Engineer: The target is a bacterial NodB homology domain-containing protein: MVILNFHGIGPITRDIDAGEKDCWINLRFLEEILDYVAPRKDIKLTVDDGNESDVTFLLPALKERNLKCTFFLCSDRTDKPTFLDKDQILEIRSAGMSIGNHGKYHKSWKGLTGESLLEEILESKESLELLIADSITAAACPFGGYDRFSLKQLKKLEYDKVYTSDAGRCSPSDWLTRRNTIRRSMSIGDVKSIINRKPSVIQEVKMRTKTLIKRLR

The starting design is a 94-residue minibinder: MEEQLIKLKQFLDLFSDDEELIVLIASQRLSDPSDDIEFSRVIMKKKEVDEFVKKSIKKAKKKDLIIVLNFLKLDEETEDESSFTRVIIPPKKN

Predicted starting complex, target first:
């Protein structure tokens, strides 16, 4: 199966990190993608960062097409300008969507240890659980950043799934799960290629080798 | 690593001494802050593999590297995943 990952939709409404602009797509492109994936059973959808566009643009488009999505939120961003507030998060849940942890401060988990790491993967999880009155069982790595230590701690905290930004196909049984970021620079043809194209043996070996090294470092 | 070396020997038993194979090499220093993983591709004869593995183990230890060696058949047609074997040379710190 293939997981497509979104970030921001529509006009950019805040100061953003370097390179983040390429992760913001317009509504027309979002709708083209959702129309293509709606009749398929082999595609899952996620969205990161907790931008207000999640409720303004993404949620209505999902509901119109009877699609589900997992929303990865940062606990420190909740109720801040341009991000989702508590009522909007609860609206997302009432629509049948899932909530996951994206860290407290949106720090890369690669090279993070001690209290700083626990803020991102434990404190943030507990804060979001309190907010939604339910369990958080999924995490997504900010910036796709992970290493051996952060994965060990995530496993100890009994997350059911950890989502990365390592592109490619995945299996429903994967714990460390690949996602394909949708970018402003892409066409609908690029998205269809991500969904349908089978990599060569050498490409597959390279992709799995890269993930293996990132898991061991 | 011993299990992987046993699997490598079994894989190599399918080759004559002068037969060539593809080695896809990936490495990263443990101190490297980036997500950039270097890949290289080498074609070598079966008889050169044991020495190459020994050299790779020494290099990984000396330079504090993770090295992954992927051994594939040199082939004119597309092959599936069952047609290769892998040796993971773990990170070691002094």
């Amino acid at each position: 199966m293939v997981i497509l990952n979104f970030h921001g939709i529509g006009p950019i409404t805040r100061d953003i990190d370097a390179g983040e602009k390429d992760c913001w797509i317009n509504l027309r492109f979002l709708e083209e993608i959702l129309d293509y994936v709606a009749p398929r059973k082999d595609i899952k959808l996620t969205v990161d960062d907790g931008n207000e566009s999640d409720v303004t643009f993404l949620l209505p488009a999902l509901k119109e097409r009877n699609l589900k999505c997992t929303f990865f939120l940062c606990s420190d961003r909740t109720d801040k300008p341009t991000f989702l507030d508590k009522d909007q998060i609860l609206e997302i849940r009432s629509a049948g969507m899932s909530i996951g942890n994206h860290g407290k401060y949106h720090k890369s988990w690669k090279g993070l240890t001690g209290e700083s790491l626990l803020e991102e993967i434990l404190e943030s999880k507990e804060s979001l659980e309190l907010l939604i009155a339910d369990s958080i069982t999924a995490a997504a790595c900010p910036f796709g950043g992970y290493d051996r230590f952060s994965l060990k701690q995530l496993k100890k905290l009994e997350y059911d799934k950890v989502y990365t930004s390592d592109a490619g196909r995945c299996s429903p049984s994967d714990w460390l799960t690949r996602r394909n970021t949708i970018r402003r620079s892409m066409s609908i043809g690029d998205v269809k290629s991500i969904i349908n194209r089978k990599p060569s043996v050498i490409q597959e070996v390279k992709m799995r080798t890269k993930t293996l090294i990132k898991r061991l470092r | 690593m011993e299990e992987q070396l046993i699997k490598l020997k079994q894989f190599l038993d399918l080759f004559s001494d002068d037969e060539e194979l593809i080695v896809l090499i990936a490495s990263q220093r443990l101190s490297d802050p980036s997500d950039d993983i270097e890949f290289s591709r080498v074609i070598m004869k079966k008889k050169e593999v044991d020495e190459f593995v020994k050299k790779s183990i020494k290099k990984a230890k000396k330079k504090d590297l993770i090295i992954v060696l992927n051994f594939l058949k040199l082939d004119e047609e597309t092959e599936d995943e069952s047609s290769f074997t892998r040796v993971i040379i773990p990170p070691k710190k002094n």

How does it sit?

Analyst: Structures and outcomes here are all computed, not measured. The binder lays its strands and loops along the target's 201–216 helix; residues numbered above 100 are the target's. L24, F39, I66 and V68 cover a largely nonpolar face including V205, T209, L212 and I213, while D35 forms salt bridges with K110, K214 and R217.

Engineer: Loop residue E76 has no steady target contact. Would E to A at position 76 cost grip?

Analyst: Yes, predicted grip loosens greatly, and no reliable pose emerges. The contacts don't explain why.

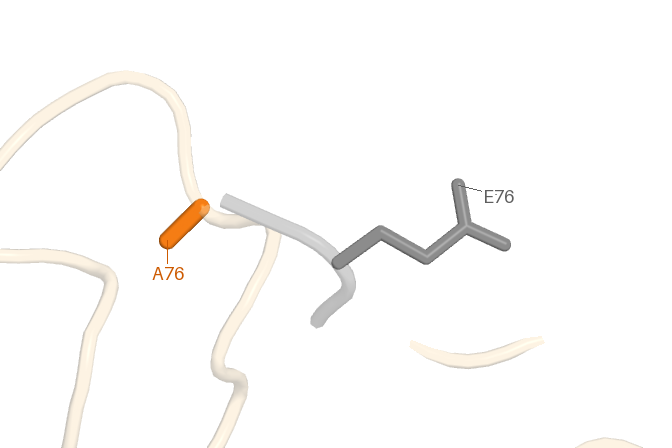
E to A at position 76, overlaid on the earlier pose, with old side chain gray, new orange, and no target residue (otherwise blue) near enough to draw. These views use one predicted model apiece and draw its polar contacts as dashes; the description keeps to bonds found in a majority of the models.

Engineer: On the strands, L24 touches I202 and V205, and V68 touches T209, L212 and I213. Does L to P at position 24 with V to E at position 68 weaken or strengthen binding?

Analyst: It weakens predicted binding sharply, leaving no trustworthy placement. Proline may disrupt the strand and glutamate may bury a charge, but their effects can't be separated.

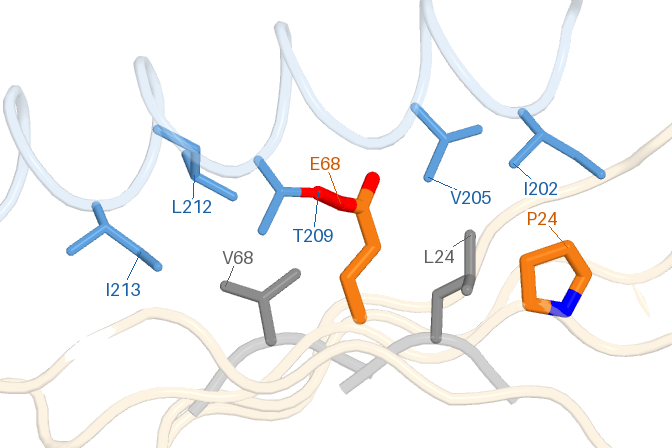
L to P at position 24 and V to E at position 68, with target I202, V205, T209, L212 and I213.

Engineer: A26, in the first strand, grazes T209 and I213. Is A to G at position 26 harmful or helpful?

Analyst: Very harmful, by prediction, with no dependable pose. Glycine's flexibility probably destabilizes the strand.

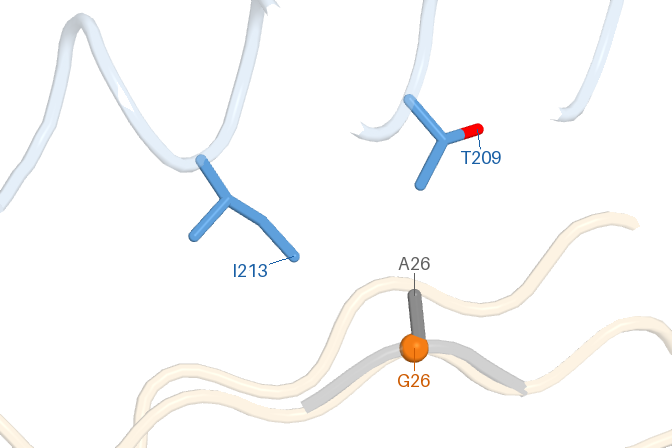
A to G at position 26, overlaid on the earlier pose beside target T209 and I213.

Engineer: Helix residue K62 and loop residue K73 lack steady target contacts. Would K to E at position 62 with K to P at position 73 loosen the grip?

Analyst: No, predicted grip tightens, and this variant becomes the reference, the design that further mutations build on. Neither new residue engages the target, and D35 loses its K214 bridge, so contacts don't explain the gain. Less positive charge or a stiffer loop might contribute.

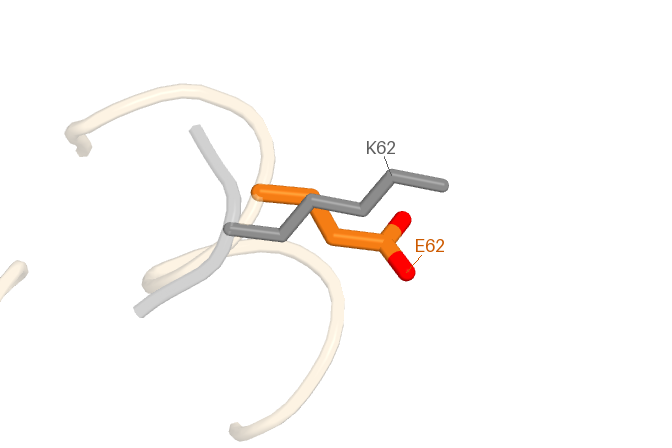
K to E at position 62, with no target residue near enough to draw.

Engineer: Loop residue F39 rests against K206, T209 and K210, and strand residue I66 against L216 and R217. Does F to Y at position 39 with I to V at position 66 weaken or strengthen the hold?

Analyst: The modelled hold is far weaker than the reference's. Tyrosine only skims K206 and K210, valine only skims L216, and S34 loses its backbone hydrogen bond to R217. The added hydroxyl, the shorter side chain or both may spoil the fit.

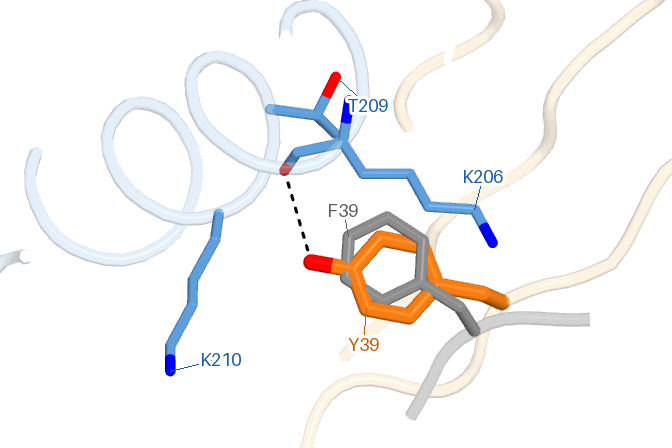
F to Y at position 39, with target K206, T209 and K210.

Engineer: Loop residue D35 pairs with K110 and R217. Is D to N at position 35 harmful or helpful?

Analyst: Harmful, the prediction suggests. Both salt bridges go, as does the S34 bond to R217. Asparagine is similar in size but neutral, so this basic patch likely wants a negative charge.

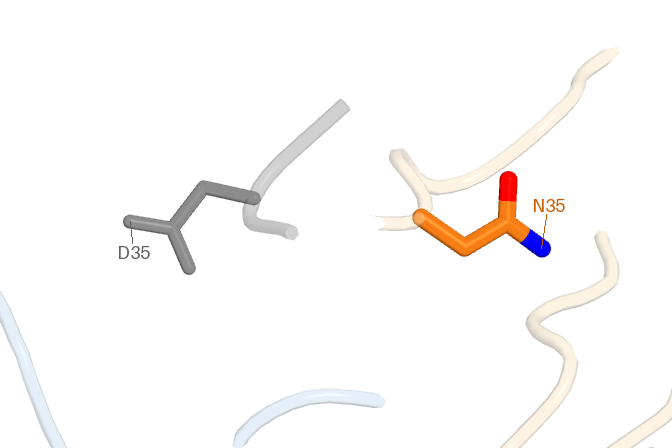
D to N at position 35, with the old binder overlaid on the new pose and no target residue near enough to draw.

Engineer: R86, in the fourth strand, brushes V205, R208, T209 and L212. Would R to Q at position 86 lose grip?

Analyst: No, computed grip tightens, making this the reference. Glutamine has no steady contact. L24 gains K206 and V87 takes over L212 from I88, while F84 leaves V205. Removing a positive charge near R208 plausibly eases repulsion.

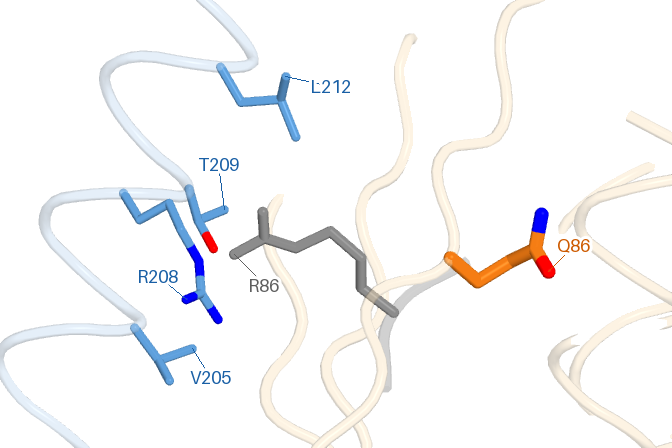
R to Q at position 86, with target V205, R208, T209 and L212.

Engineer: Strand residue Q28 lies against I213 and hydrogen-bonds to R217; loop residue T78 grazes V201. Does Q to Y at position 28 with T to D at position 78 weaken or strengthen binding?

Analyst: Predicted binding weakens greatly, with no convincing pose. Tyrosine may crowd the site, or aspartate may suit nonpolar V201 poorly; neither is isolated.

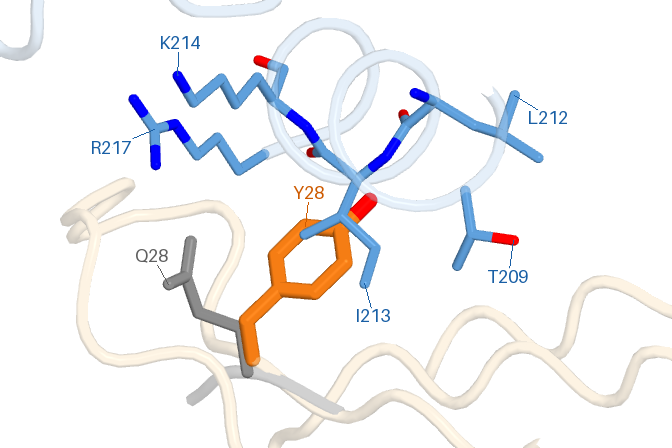
Q to Y at position 28, overlaid on the earlier pose near target T209, L212, I213, K214 and R217.

Engineer: A26 still grazes T209 and I213. On this reference, is A to G at position 26 harmful or helpful?

Analyst: Harmful, as modelled, though a pose survives. Glycine keeps those light contacts. Some others form elsewhere, but Q28 leaves I213, P33 leaves R217 and D35 loses K110. A looser strand again seems likely.

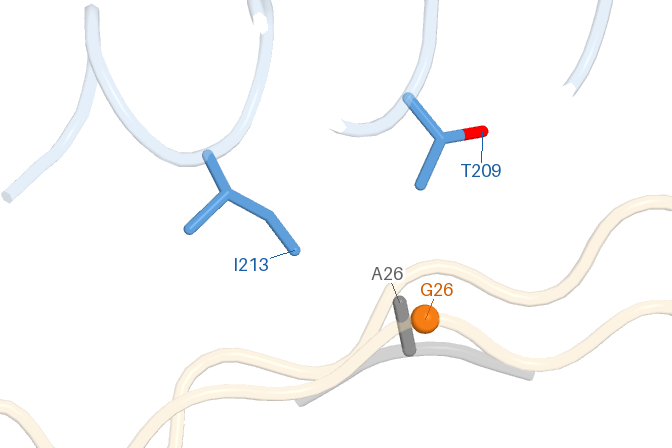
A to G at position 26, with target T209 and I213.

Engineer: D35 bridges to K110 and R217. Would D to E at position 35 cost grip?

Analyst: Yes, predicted grip loosens. Glutamate keeps both bridges and adds K214, but P33 comes off R217. The longer side chain may displace the loop, so length appears to matter alongside charge.

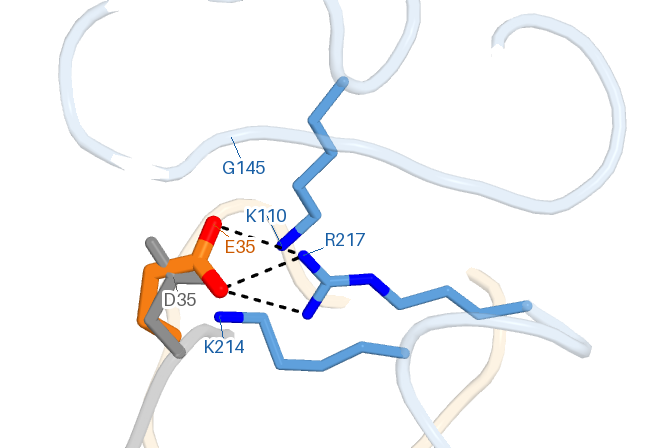
D to E at position 35, with target K110, G145, K214 and R217.

Engineer: F39 now sits against K206 and T209. Does F to L at position 39 weaken or strengthen the hold?

Analyst: It weakens the computed hold. Leucine meets K210 instead, and the nearby loop trades contacts with R217 for backbone bonds to K110. Given the tyrosine variant too, a plain aromatic ring probably fits best.

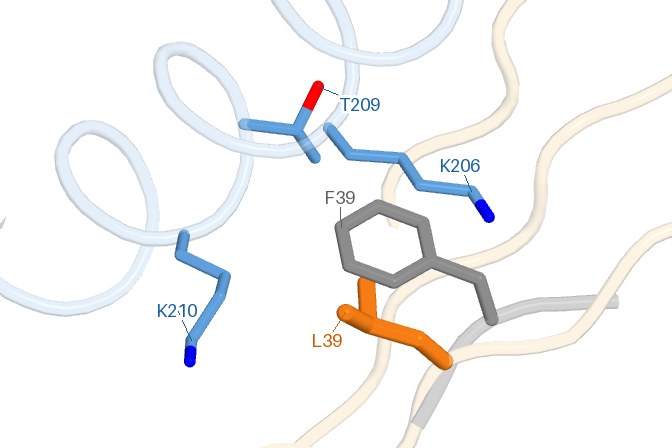
F to L at position 39, with target K206, T209 and K210.

Engineer: L24 presses on V205 and K206. Is L to A at position 24 harmful or helpful?

Analyst: Harmful, by prediction. Alanine only brushes I202 and V205, and the same loop shift toward K110 appears. A methyl group is probably too short to fill this space.

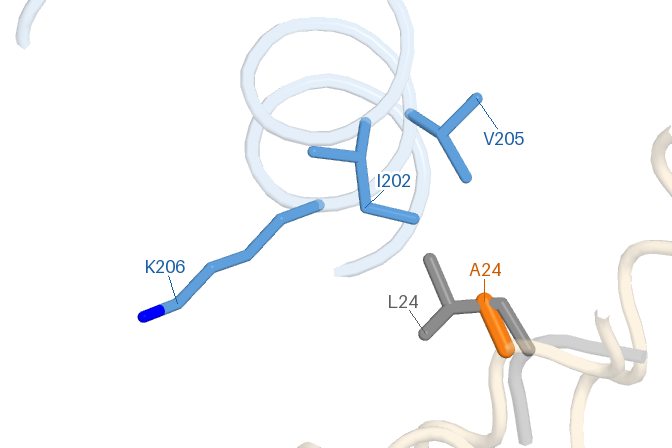
L to A at position 24, with target I202, V205 and K206.

Engineer: Loop residues E79 and P90 make no lasting target contact. Would E to V at position 79 with P to L at position 90 loosen the grip?

Analyst: No, expected grip stays about the same, and the reference stands. Valine reaches V201 and leucine L216. F84 and I88 regain contacts, while L24 loses K206 and V87 loses L212, so gains and losses may cancel.

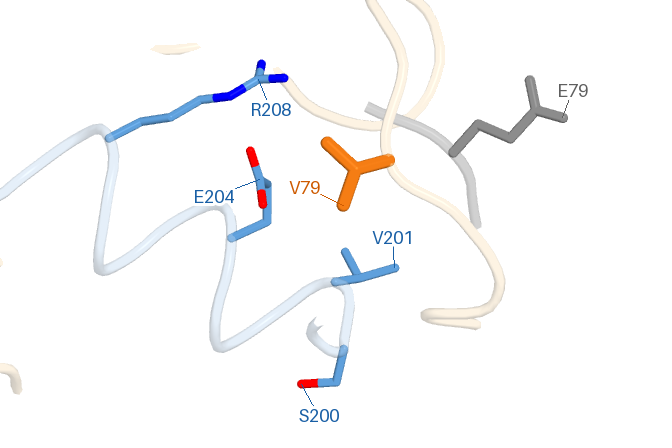
E to V at position 79, with target S200, V201, E204 and R208.

Engineer: Given A26's light contact with T209 and I213, does A to P at position 26 weaken or strengthen binding?

Analyst: It weakens predicted binding severely. Proline sits more snugly on both, yet L24 loses V205 and K206, and V87 loses L212. Lacking a backbone amide hydrogen, proline probably distorts the strand.

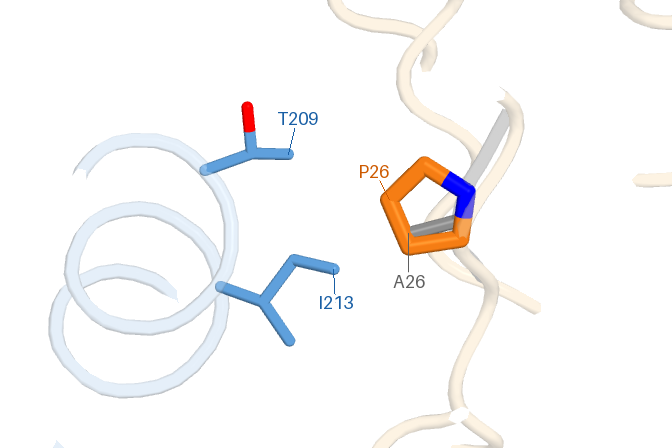
A to P at position 26, with target T209 and I213.

Engineer: In the loops, D80 pairs with R208 close to like-charged E204, and I89 touches L216. Is D to L at position 80 with I to V at position 89 harmful or helpful?

Analyst: Neither, the prediction suggests, so these aren't kept. Leucine lies against E204 and R208, while valine scarcely reaches L216. Losing attraction and repulsion together may roughly balance.

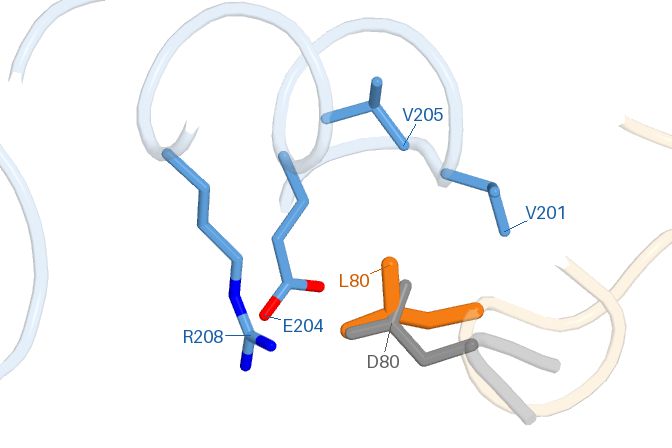
D to L at position 80, with target V201, E204, V205 and R208.

Engineer: Which design comes out best?

Analyst: The one with K to E at position 62, K to P at position 73 and R to Q at position 86. It is predicted to bind far better than the start, with a confidently modelled interface: MEEQLIKLKQFLDLFSDDEELIVLIASQRLSDPSDDIEFSRVIMKKKEVDEFVKKSIKKAKEKDLIIVLNFLPLDEETEDESSFTQVIIPPKKN

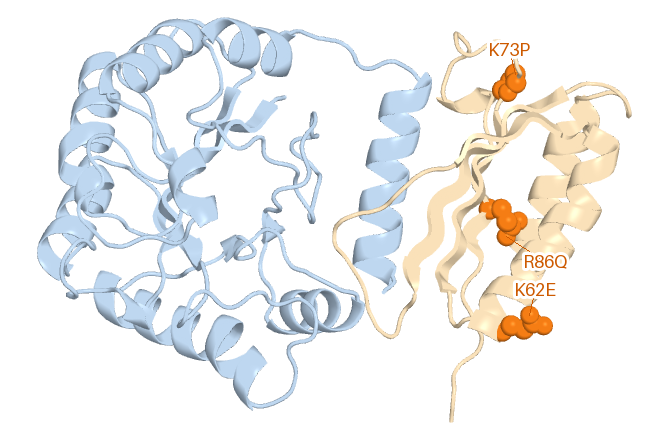
The final complex, target pale blue and binder pale orange, with side chains that differ from the start as orange spheres.

Engineer: What does this target want from a binder?

Analyst: The predictions favor nonpolar cover along its helix, with leucine at binder position 24, phenylalanine at 39 and alanine at 26, plus a short acid at 35 facing K110 and R217. Q28, I66 and V68 also line the interface, though none is mutated alone. Neutral glutamine beats arginine at 86, near R208. The predictions argue against glycine or proline in the first strand, shrinking 24 or 39, and neutralizing or lengthening 35, and they show no clear gain from extra nonpolar contacts at the edges.